# Design review: a 70-residue minibinder against the RNase P protein component

The target is the ribonuclease P protein component from a Candidatus Falkowbacteria bacterium, possibly one domain of the full protein. In bacteria, this protein partners a catalytic RNA that trims the 5′ ends of precursor tRNAs.

Target sequence: MLRKENRIGLNKEFDRAFKLGQSFYGKILGIKCVPNNNDKNRFGILINTKVSKKAVVRNKIRREIREIIKARLESLKTGNDFVVIVFPLILDKNIQEIASEIDYALKRLRVVK

Starting binder sequence: EEIEERFKIFLSSIFEDFGVEDDPEDIEELLRIYRENDRVISEEFFELLAKILSKRNPDGKFEFELIEDQ

Structure prediction before any mutation:
């Protein structure tokens, strides 16, 4: 959650609420977004080994997320860096459900053309 | 500048999601790499980020993959 001392007494609490809309926090994954100094988008996928102790499972999840993202690159506004954070509940989802969550997240972040 | 301040908030948000306290030295090092790579996320950035997050989560390791728009 937000720490109040980091929001010290500023009209910028309202501005920070707007800027905090640069994060999507879902049940199976989170996506953080920040503008970059480039005309292209970049995505980093982070996954902890606690999600699954089996590397083949983690590799499958990364591959699925990579395919979902690559299929959408042309539909996205440019100039942002993203970090996708994988949560353990992703194991309960198939690729179509993961894609739907990513689509929803990207729309909520307002990065879809 | 404003771009770097936004990046600090971005980093703090990531640390918060993993229950990692903001260490000024870690944030400054990540910012230094960010600046050295033309203010975009990079392989070098993720290598350090994963190490920092893994240090605070000793029961698991963070792995990453970087996807660049072509």
């Amino acid at each position: 959650m937000l720490r109040k001392e980091n929001r010290i007494g500023l009209n910028k609490e309202f501005d920070r609420a707007f800027k905090l809309g640069q994060s999507f926090y879902g049940k199976i994954l989170g996506i953080k977004c920040v503008p970059n100094n480039n005309d292209k988008n970049r995505f980093g996928i982070l996954i902890n080994t606690k999600v699954s102790k089996k590397a083949v499972v983690r590799n499958k999840i990364r591959r699925e997320i990579r395919e979902i993202i690559k299929a959408r690159l042309e539909s996205l506004k440019t100039g942002n860096d993203f970090v996708v954070i994988v949560f353990p509940l992703i194991l309960d989802k198939n690729i179509q459900e993961i894609a739907s969550e990513i689509d929803y997240a990207l729309k909520r972040l307002r990065v879809v053309k | 500048e404003e771009i770097e301040e936004r990046f600090k908030i971005f980093l703090s948000s990531i640390f918060e999601d993993f229950g990692v306290e903001d260490d000024p030295e870690d944030i400054e090092e990540l910012l230094r790499i960010y600046r050295e790579n033309d203010r975009v996320i990079s392989e070098e950035f993720f290598e350090l980020l994963a190490k920092i997050l893994s240090k605070r989560n000793p029961d698991g390791k963070f792995e990453f993959e970087l996807i660049e728009d072509q």

The site combines a nonpolar surface with a strongly basic one. Target strands supply Val34, Leu46, Val83 and Ile85, with Lys32 and Arg42 among them. A neighboring target helix carries Arg58, Arg62 and Arg66. The starting binder meets this surface in two main ways. Its first helix lays Phe7, Phe10, Ile14 and Phe18 against the nonpolar patch, while its C-terminal strand, roughly residues 62 to 69, pairs backbone to backbone with target residues 41 to 47. Along that strand, binder Glu63 and Glu65 face the target's arginines.

Every structure here is modelled, and every gain, loss or tie is a computed estimate, not a measurement. Each mutant is compared with the parent, meaning the best design so far; a mutant becomes the new parent only if it is predicted to be better.

## L49H + E63T

L49H + E63T: a much worse binder, by prediction. The parent is unchanged.

Leu49, on the binder's third helix, makes only marginal contact with target Leu46. Glu63, on the C-terminal strand, does far more: it pairs through its backbone with Ile47 and forms salt bridges with Arg58 and Arg62. The model does not settle where His49 or Thr63 would sit, so their new contacts cannot be read. A likely factor is that threonine has no negative charge to offer the two arginines, though the mutations are not tested apart.

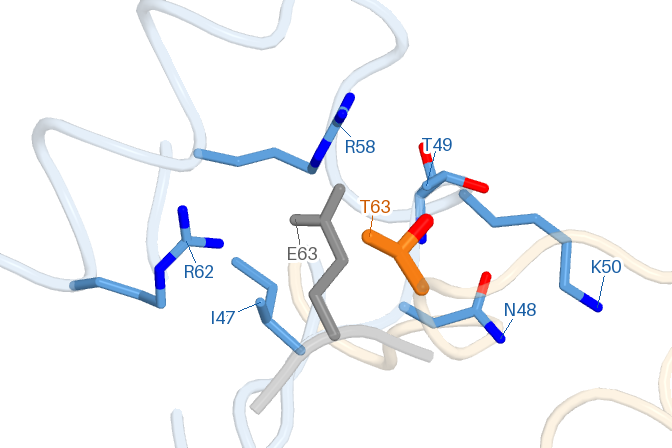
Close-up of E63T laid onto the earlier design's pose, with the old side chain in gray, the new one in orange and target residues Ile47, Asn48, Thr49, Lys50, Arg58 and Arg62 in blue. The close-ups each come from a single predicted structure, whose polar contacts are dashed; a bond that most other predictions lack is treated as absent in the text.

## D17T + F64A

Here is the call for D17T + F64A: predicted binding is up. Both mutations are carried forward in a new parent.

Asp17, on the first helix, packs on target Tyr25 and forms a salt bridge with Lys32. Thr17 instead hydrogen-bonds to Lys32 and packs on Ile85 and Phe87. Residue 64, on the C-terminal strand, touches Ile45 and Leu46 only lightly, both as phenylalanine and as alanine. Elsewhere, binder Leu53 now packs on Leu46, while Glu65 shifts its packing from Arg66 to Arg62 and gives up its salt bridge with Arg66. Threonine may suit position 17 because it is small and has both a polar and a nonpolar part, but the gain belongs to the pair.

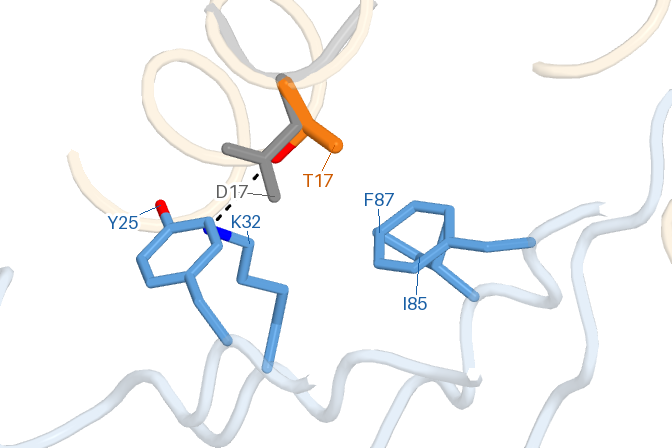
Close-up of D17T, with target residues Tyr25, Lys32, Ile85 and Phe87.

## L53M + A64M

If L53M + A64M were made, binding of this binder to the target would probably be badly compromised, according to the prediction. The parent stands.

Residue 53, on the third helix, packs on Leu46 before and after the change. Residue 64 keeps its light touch on Ile45 and Leu46. The shifts lie nearby: Glu63 stops packing on Arg58, Glu65 trades its packing on Arg62 for a salt bridge with Arg66, and Ile67 moves from Gly44 to Lys70. These contacts do not explain so large a drop.

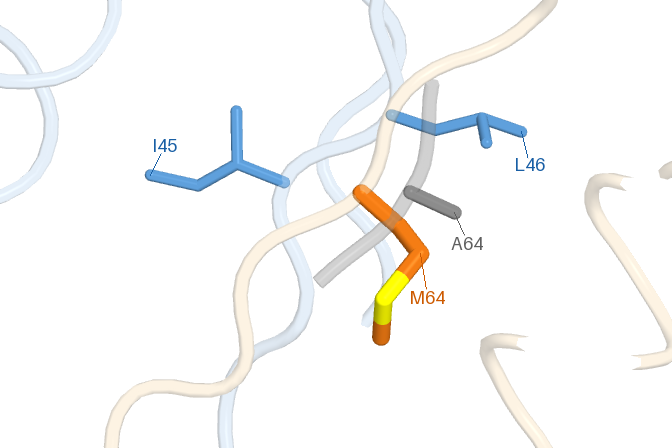
Close-up of A64M, with target residues Ile45 and Leu46.

## I41L + L66F

Once I41L + L66F is made, the modelled interaction with the target is undermined, plainly but not drastically. Neither mutation is kept.

Ile41 sits in a binder loop, where its backbone hydrogen-bonds to Arg42 and Asp81 while its side chain packs on both. Leu41 keeps the backbone bonds but packs only on Asp81. On the strand, Leu66 lightly touches Arg42, Phe43 and Gly44; Phe66 packs firmly on Arg42. Meanwhile, binder Phe18 and Leu53 both lose their packing on Leu46, and Ser13 loses its hydrogen bond to Ser23. The lost nonpolar contact at Leu46 probably outweighs the new contact at Arg42.

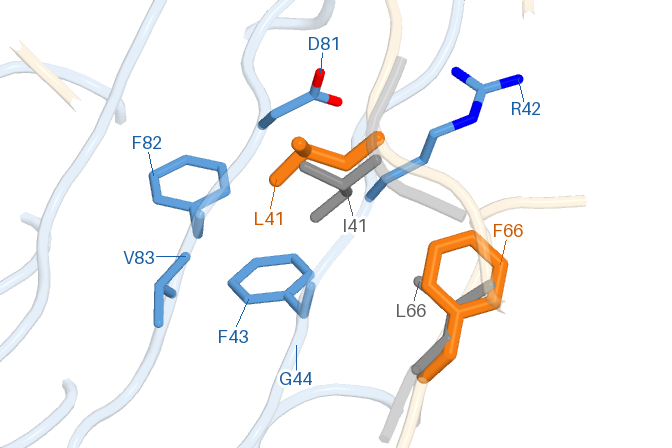
Close-up of I41L and L66F, with target residues Arg42, Phe43, Gly44, Asp81, Phe82 and Val83.

## F18M + F62Y

F18M + F62Y: no real change in predicted binding. The parent remains in place.

Phe18, near the end of the first helix, packs on Leu46 and Ile85, and Met18 does the same. Phe62, at the start of the C-terminal strand, packs on Leu46 and Asn48, as does Tyr62. The only other difference is that Thr17 now also packs on Lys32. The tie fits the chemistry: methionine is still large and nonpolar, and tyrosine keeps the aromatic ring.

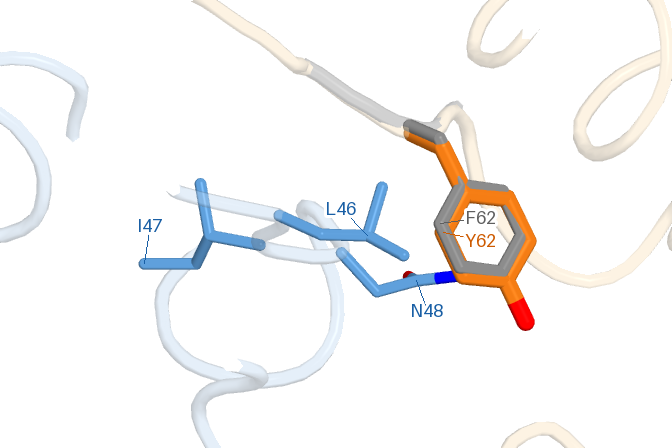
Close-up of F62Y, with target residues Leu46, Ile47 and Asn48.

## R6S + E63A

Here is the call for R6S + E63A: predicted binding is sharply down. The parent is retained.

Arg6, on the first helix, packs on target Phe18. Glu63 pairs with the backbone of Ile47, packs on Arg58 and forms salt bridges with Arg58 and Arg62. Neither replacement is placed reliably in the model. Alanine, like threonine in the earlier mutant, brings no charge to the arginines, which may account for much of the loss. The shortened side chain at position 6 could contribute as well.

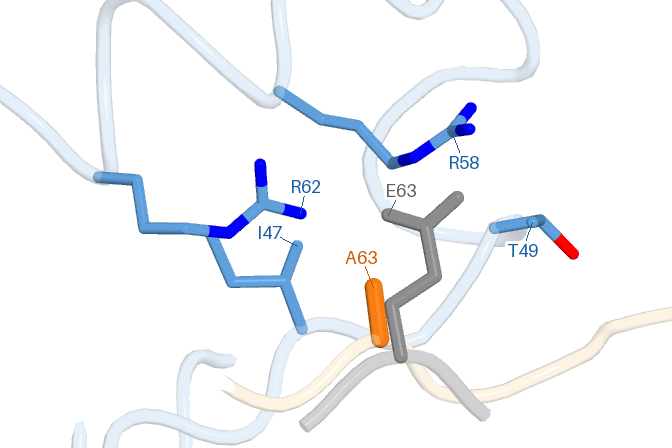
Close-up of E63A, with target residues Ile47, Thr49, Arg58 and Arg62.

## I41L + F62K

If I41L + F62K were made, predicted binding of this binder to the target would probably be severely compromised. The parent is again unchanged.

Ile41 offers its backbone to Arg42 and Asp81, and Phe62 packs on Leu46 and Asn48. The model gives no dependable position for either new residue. I41L also appeared in a mutant with a milder predicted loss, so F62K is the likelier source of the extra damage here. Lysine puts a positive charge where an aromatic ring had rested against a leucine.

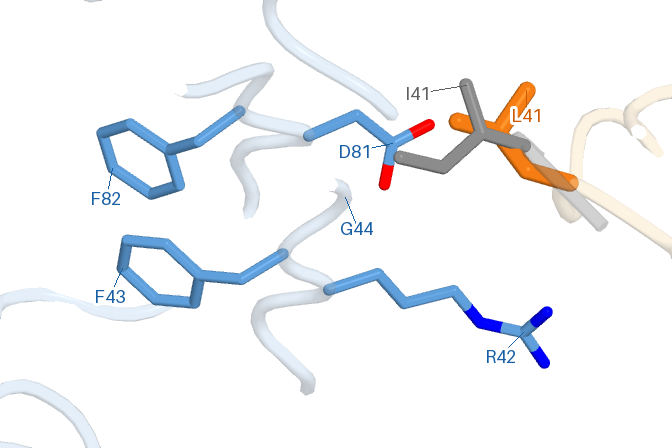
Close-up of I41L laid onto the earlier design's pose, with target residues Arg42, Phe43, Gly44, Asp81 and Phe82.

## E63N + L66M

Once E63N + L66M is made, the modelled interaction with the target is heavily undermined. Neither mutation is carried forward.

Glu63 again gives up its place opposite Arg58 and Arg62, this time to asparagine. Leu66 had only light contact with Arg42, Phe43 and Gly44. Neither new side chain has a trustworthy position. Asparagine is polar but uncharged, so polarity alone may not be enough to replace glutamate here.

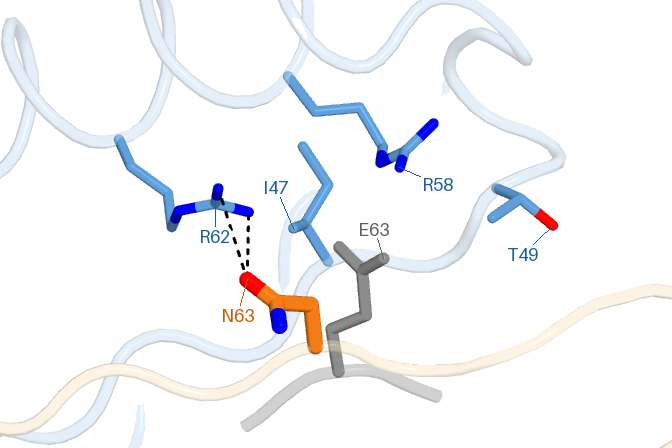
Close-up of E63N, with target residues Ile47, Thr49, Arg58 and Arg62.

## L66M + I67F

L66M + I67F: a worse binder, by prediction, though not dramatically so. The parent holds.

Met66 packs on Arg42, where Leu66 barely reached it. Residue 67, on the same strand, keeps its backbone pairing with Phe43. Phe67 gains packing on Ile69 and Lys70 but loses Gly44, along with the backbone hydrogen bond to Arg66. Binder Phe18, Leu53 and Phe62 all stop packing on Leu46, although Phe46 begins to. As with I41L + L66F, weaker nonpolar contact around Leu46 is a plausible reason for the loss.

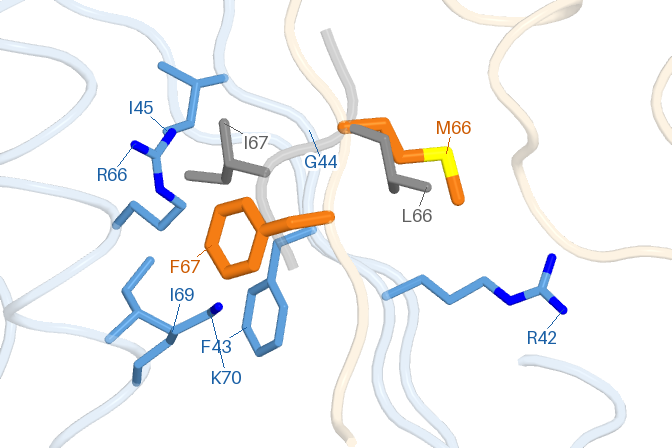
Close-up of I67F and L66M, with target residues Arg42, Phe43, Gly44, Ile45, Arg66, Ile69 and Lys70.

## F10S + T17F

Here is the call for F10S + T17F: predicted binding is far down. The parent keeps both original residues.

Phe10, in the middle of the first helix, packs on Lys32, Cys33, Val34 and Val83. Thr17, further along the helix, hydrogen-bonds to Lys32 and packs on Ile85 and Phe87. Neither Ser10 nor Phe17 can be placed with confidence. Serine is small and polar, so it probably cannot replace the broad nonpolar contact of phenylalanine; the share due to T17F remains unknown.

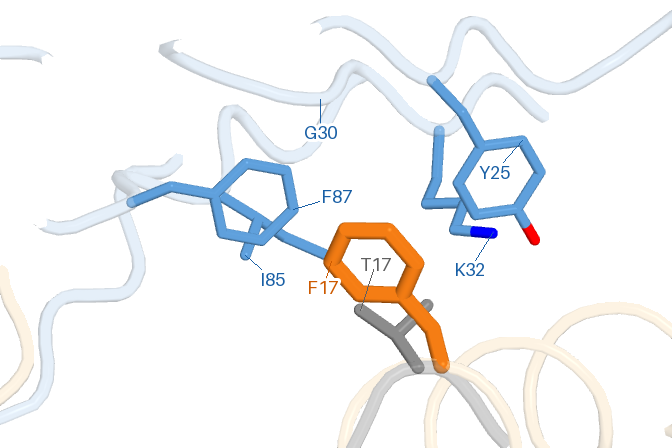
Close-up of T17F laid onto the earlier design's pose, with target residues Tyr25, Gly30, Lys32, Ile85 and Phe87.

## R39K + L66H

If R39K + L66H were made, binding of this binder to the target would probably be greatly compromised, again as a prediction. The parent does not change.

Arg39, in a loop, has slight contact with Asn36 and Asp81. Leu66 has slight contact with Arg42, Phe43 and Gly44. The model leaves both replacements unresolved. With so little contact to lose at either position, the parent's interface does not explain the size of the drop.

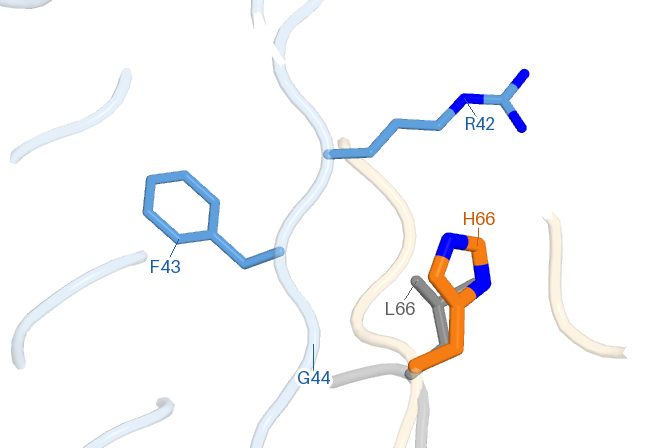
Close-up of L66H, with target residues Arg42, Phe43 and Gly44.

## L53M + F62R

Once L53M + F62R is made, the modelled interaction with the target is profoundly undermined. Both mutations are dropped.

Leu53 packs on Leu46, and Phe62 packs on Leu46 and Asn48, so this pair alters two neighbors of the same target leucine. Neither Met53 nor Arg62 has a reliable modelled position. Arginine, like lysine before it, replaces a nonpolar ring with a positive charge, a probable cause of trouble beside Leu46.

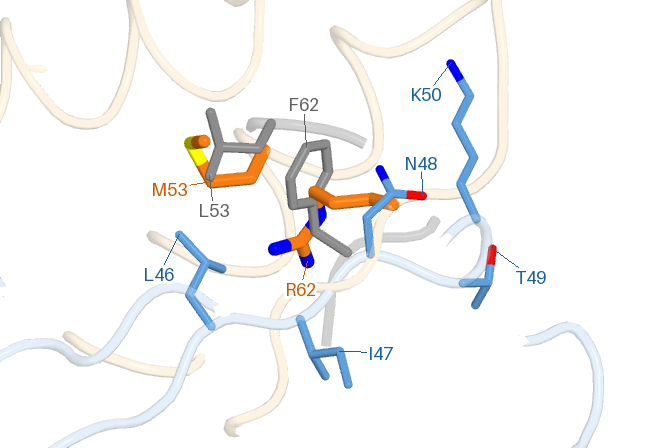
Close-up of F62R and L53M laid onto the earlier design's pose, with target residues Leu46, Ile47, Asn48, Thr49 and Lys50.

## F62N + D69R

F62N + D69R: a far worse binder, by prediction. The parent survives intact.

Asn62 hydrogen-bonds to Asn48 and packs on it, but loses Leu46. Asp69, near the end of the strand, packs on Arg42 and forms a salt bridge with it; Arg69 has no lasting contact with the target. Leu53 also leaves Leu46, and Glu68 loses its backbone pairing with Phe43. Placing a positive charge near Arg42 in place of a negative one is likely to be unfavorable, but the loss of the ring at 62 cannot be separated from it.

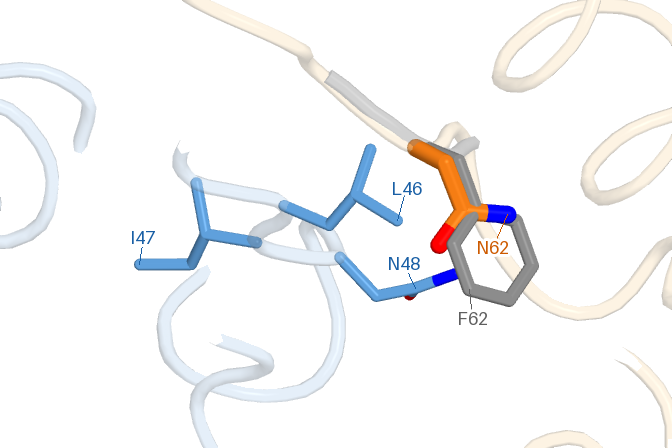
Close-up of F62N, with target residues Leu46, Ile47 and Asn48.

## E2I + E5R

Here is the call for E2I + E5R: predicted binding is up. Both mutations join the parent.

These residues lie at the start of the first helix, and neither glutamate has a lasting contact with the target. Ile2 has none either. Arg5, however, forms a salt bridge with target Asp15, and at the far end of the binder Gln70 now packs on Asn41. The new pairing of opposite charges is the most visible reason for the gain, although E2I is not tested alone.

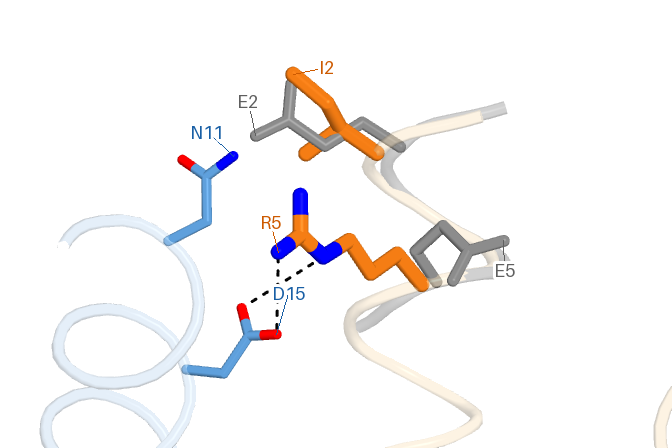
Close-up of E5R and E2I, with target residues Asn11 and Asp15.

## G60Q + L66Y

If G60Q + L66Y were made, predicted binding of this binder to the target would probably be compromised, by a plain margin. The parent is kept.

Gly60, in the loop before the C-terminal strand, barely meets Asn48 and Thr49. Gln60 hydrogen-bonds to Asn48 and packs on Lys50. Tyr66 hydrogen-bonds to Arg42 and packs on it. Against these gains, Glu63 no longer packs on Arg58, Glu65 moves its packing from Arg62 to Arg66, and Ile67 stops packing on Phe43. The contacts do not show why the balance is negative, only that added contacts need not mean better predicted binding.

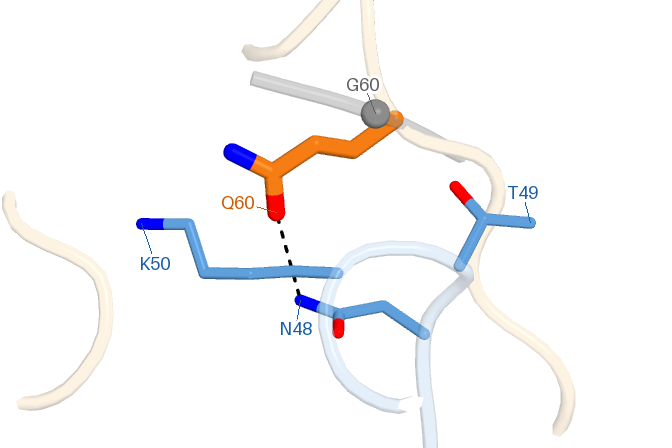
Close-up of G60Q, with target residues Asn48, Thr49 and Lys50.

## I3L + R6L

Once I3L + R6L is made, the modelled interaction with the target is preserved, about level with the parent. The parent stays as it is.

Ile3, on the first helix, packs on Asn37; Leu3 packs on Pro35 as well. Arg6 packs on target Phe18, and Leu6 does so while also reaching Pro35. Near the other end of the binder, Glu68 stops packing on Phe43, Asp69 on Arg42 and Gln70 on Asn41. Leucine is nonpolar and suits Phe18 and Pro35, so these gains may offset the losses.

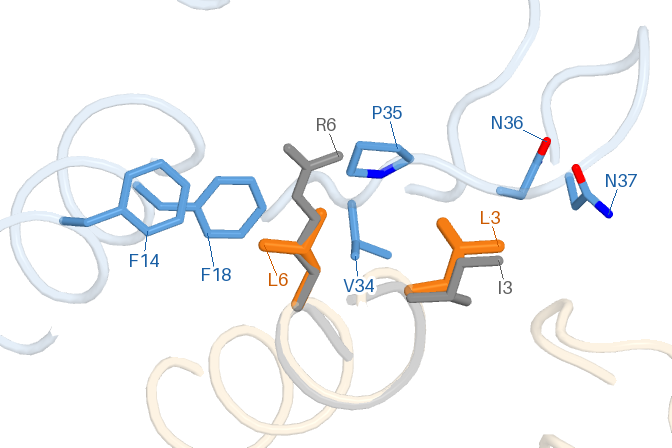
Close-up of R6L and I3L, with target residues Phe14, Phe18, Val34, Pro35, Asn36 and Asn37.

## The design that stands at the end

The best design is the parent carrying D17T, F64A, E2I and E5R. It is predicted to be far better than the starting binder, with a confidently modelled interface.

Final binder sequence: EIIERRFKIFLSSIFETFGVEDDPEDIEELLRIYRENDRVISEEFFELLAKILSKRNPDGKFEAELIEDQ

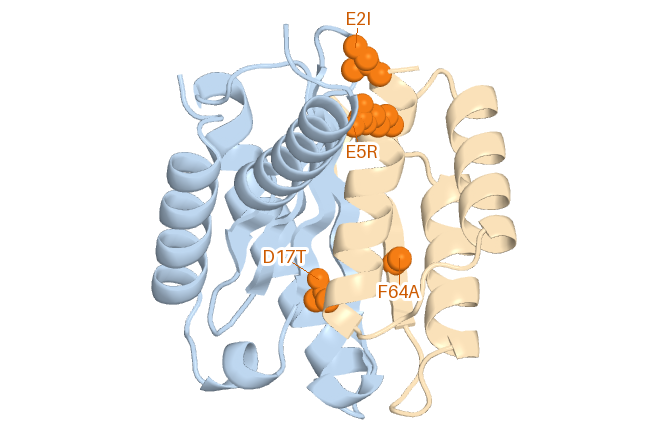
The whole final complex, with the target in pale blue, the binder in pale orange and the side chains that differ from the start shown as orange spheres.

## What this target wants from a binder

The predictions favor a nonpolar first helix with a few well-placed polar groups. Phe10 covers Lys32, Cys33, Val34 and Val83, and the one mutant that replaces it with serine fares badly, though T17F is present too. Position 18 accepts phenylalanine or methionine against Leu46 and Ile85. Threonine at 17 and arginine at 5, facing Asp15, each arrive in an improved pair, so both are worth keeping without claiming full credit for either. Positions 3 and 6 tolerate leucine.

On the C-terminal strand, the predictions favor glutamate at 63, opposite Arg58 and Arg62. Threonine, alanine and asparagine there all accompany large losses, each alongside another mutation. Position 62 favors an aromatic ring beside Leu46: tyrosine holds level, while lysine, arginine and asparagine all appear in much weaker mutants. Asp69 suits Arg42, and a positive charge there looks unwise.

Leucine is the safest choice at 66. Phenylalanine, methionine, histidine and tyrosine all appear in losing pairs, even when they gain contact with Arg42. Keeping Ile41 and Leu53 is also prudent, though their replacements are never tested alone. Above all, protect the nonpolar contacts around Leu46 and the negative charges facing the arginines before adding new contacts at the edges.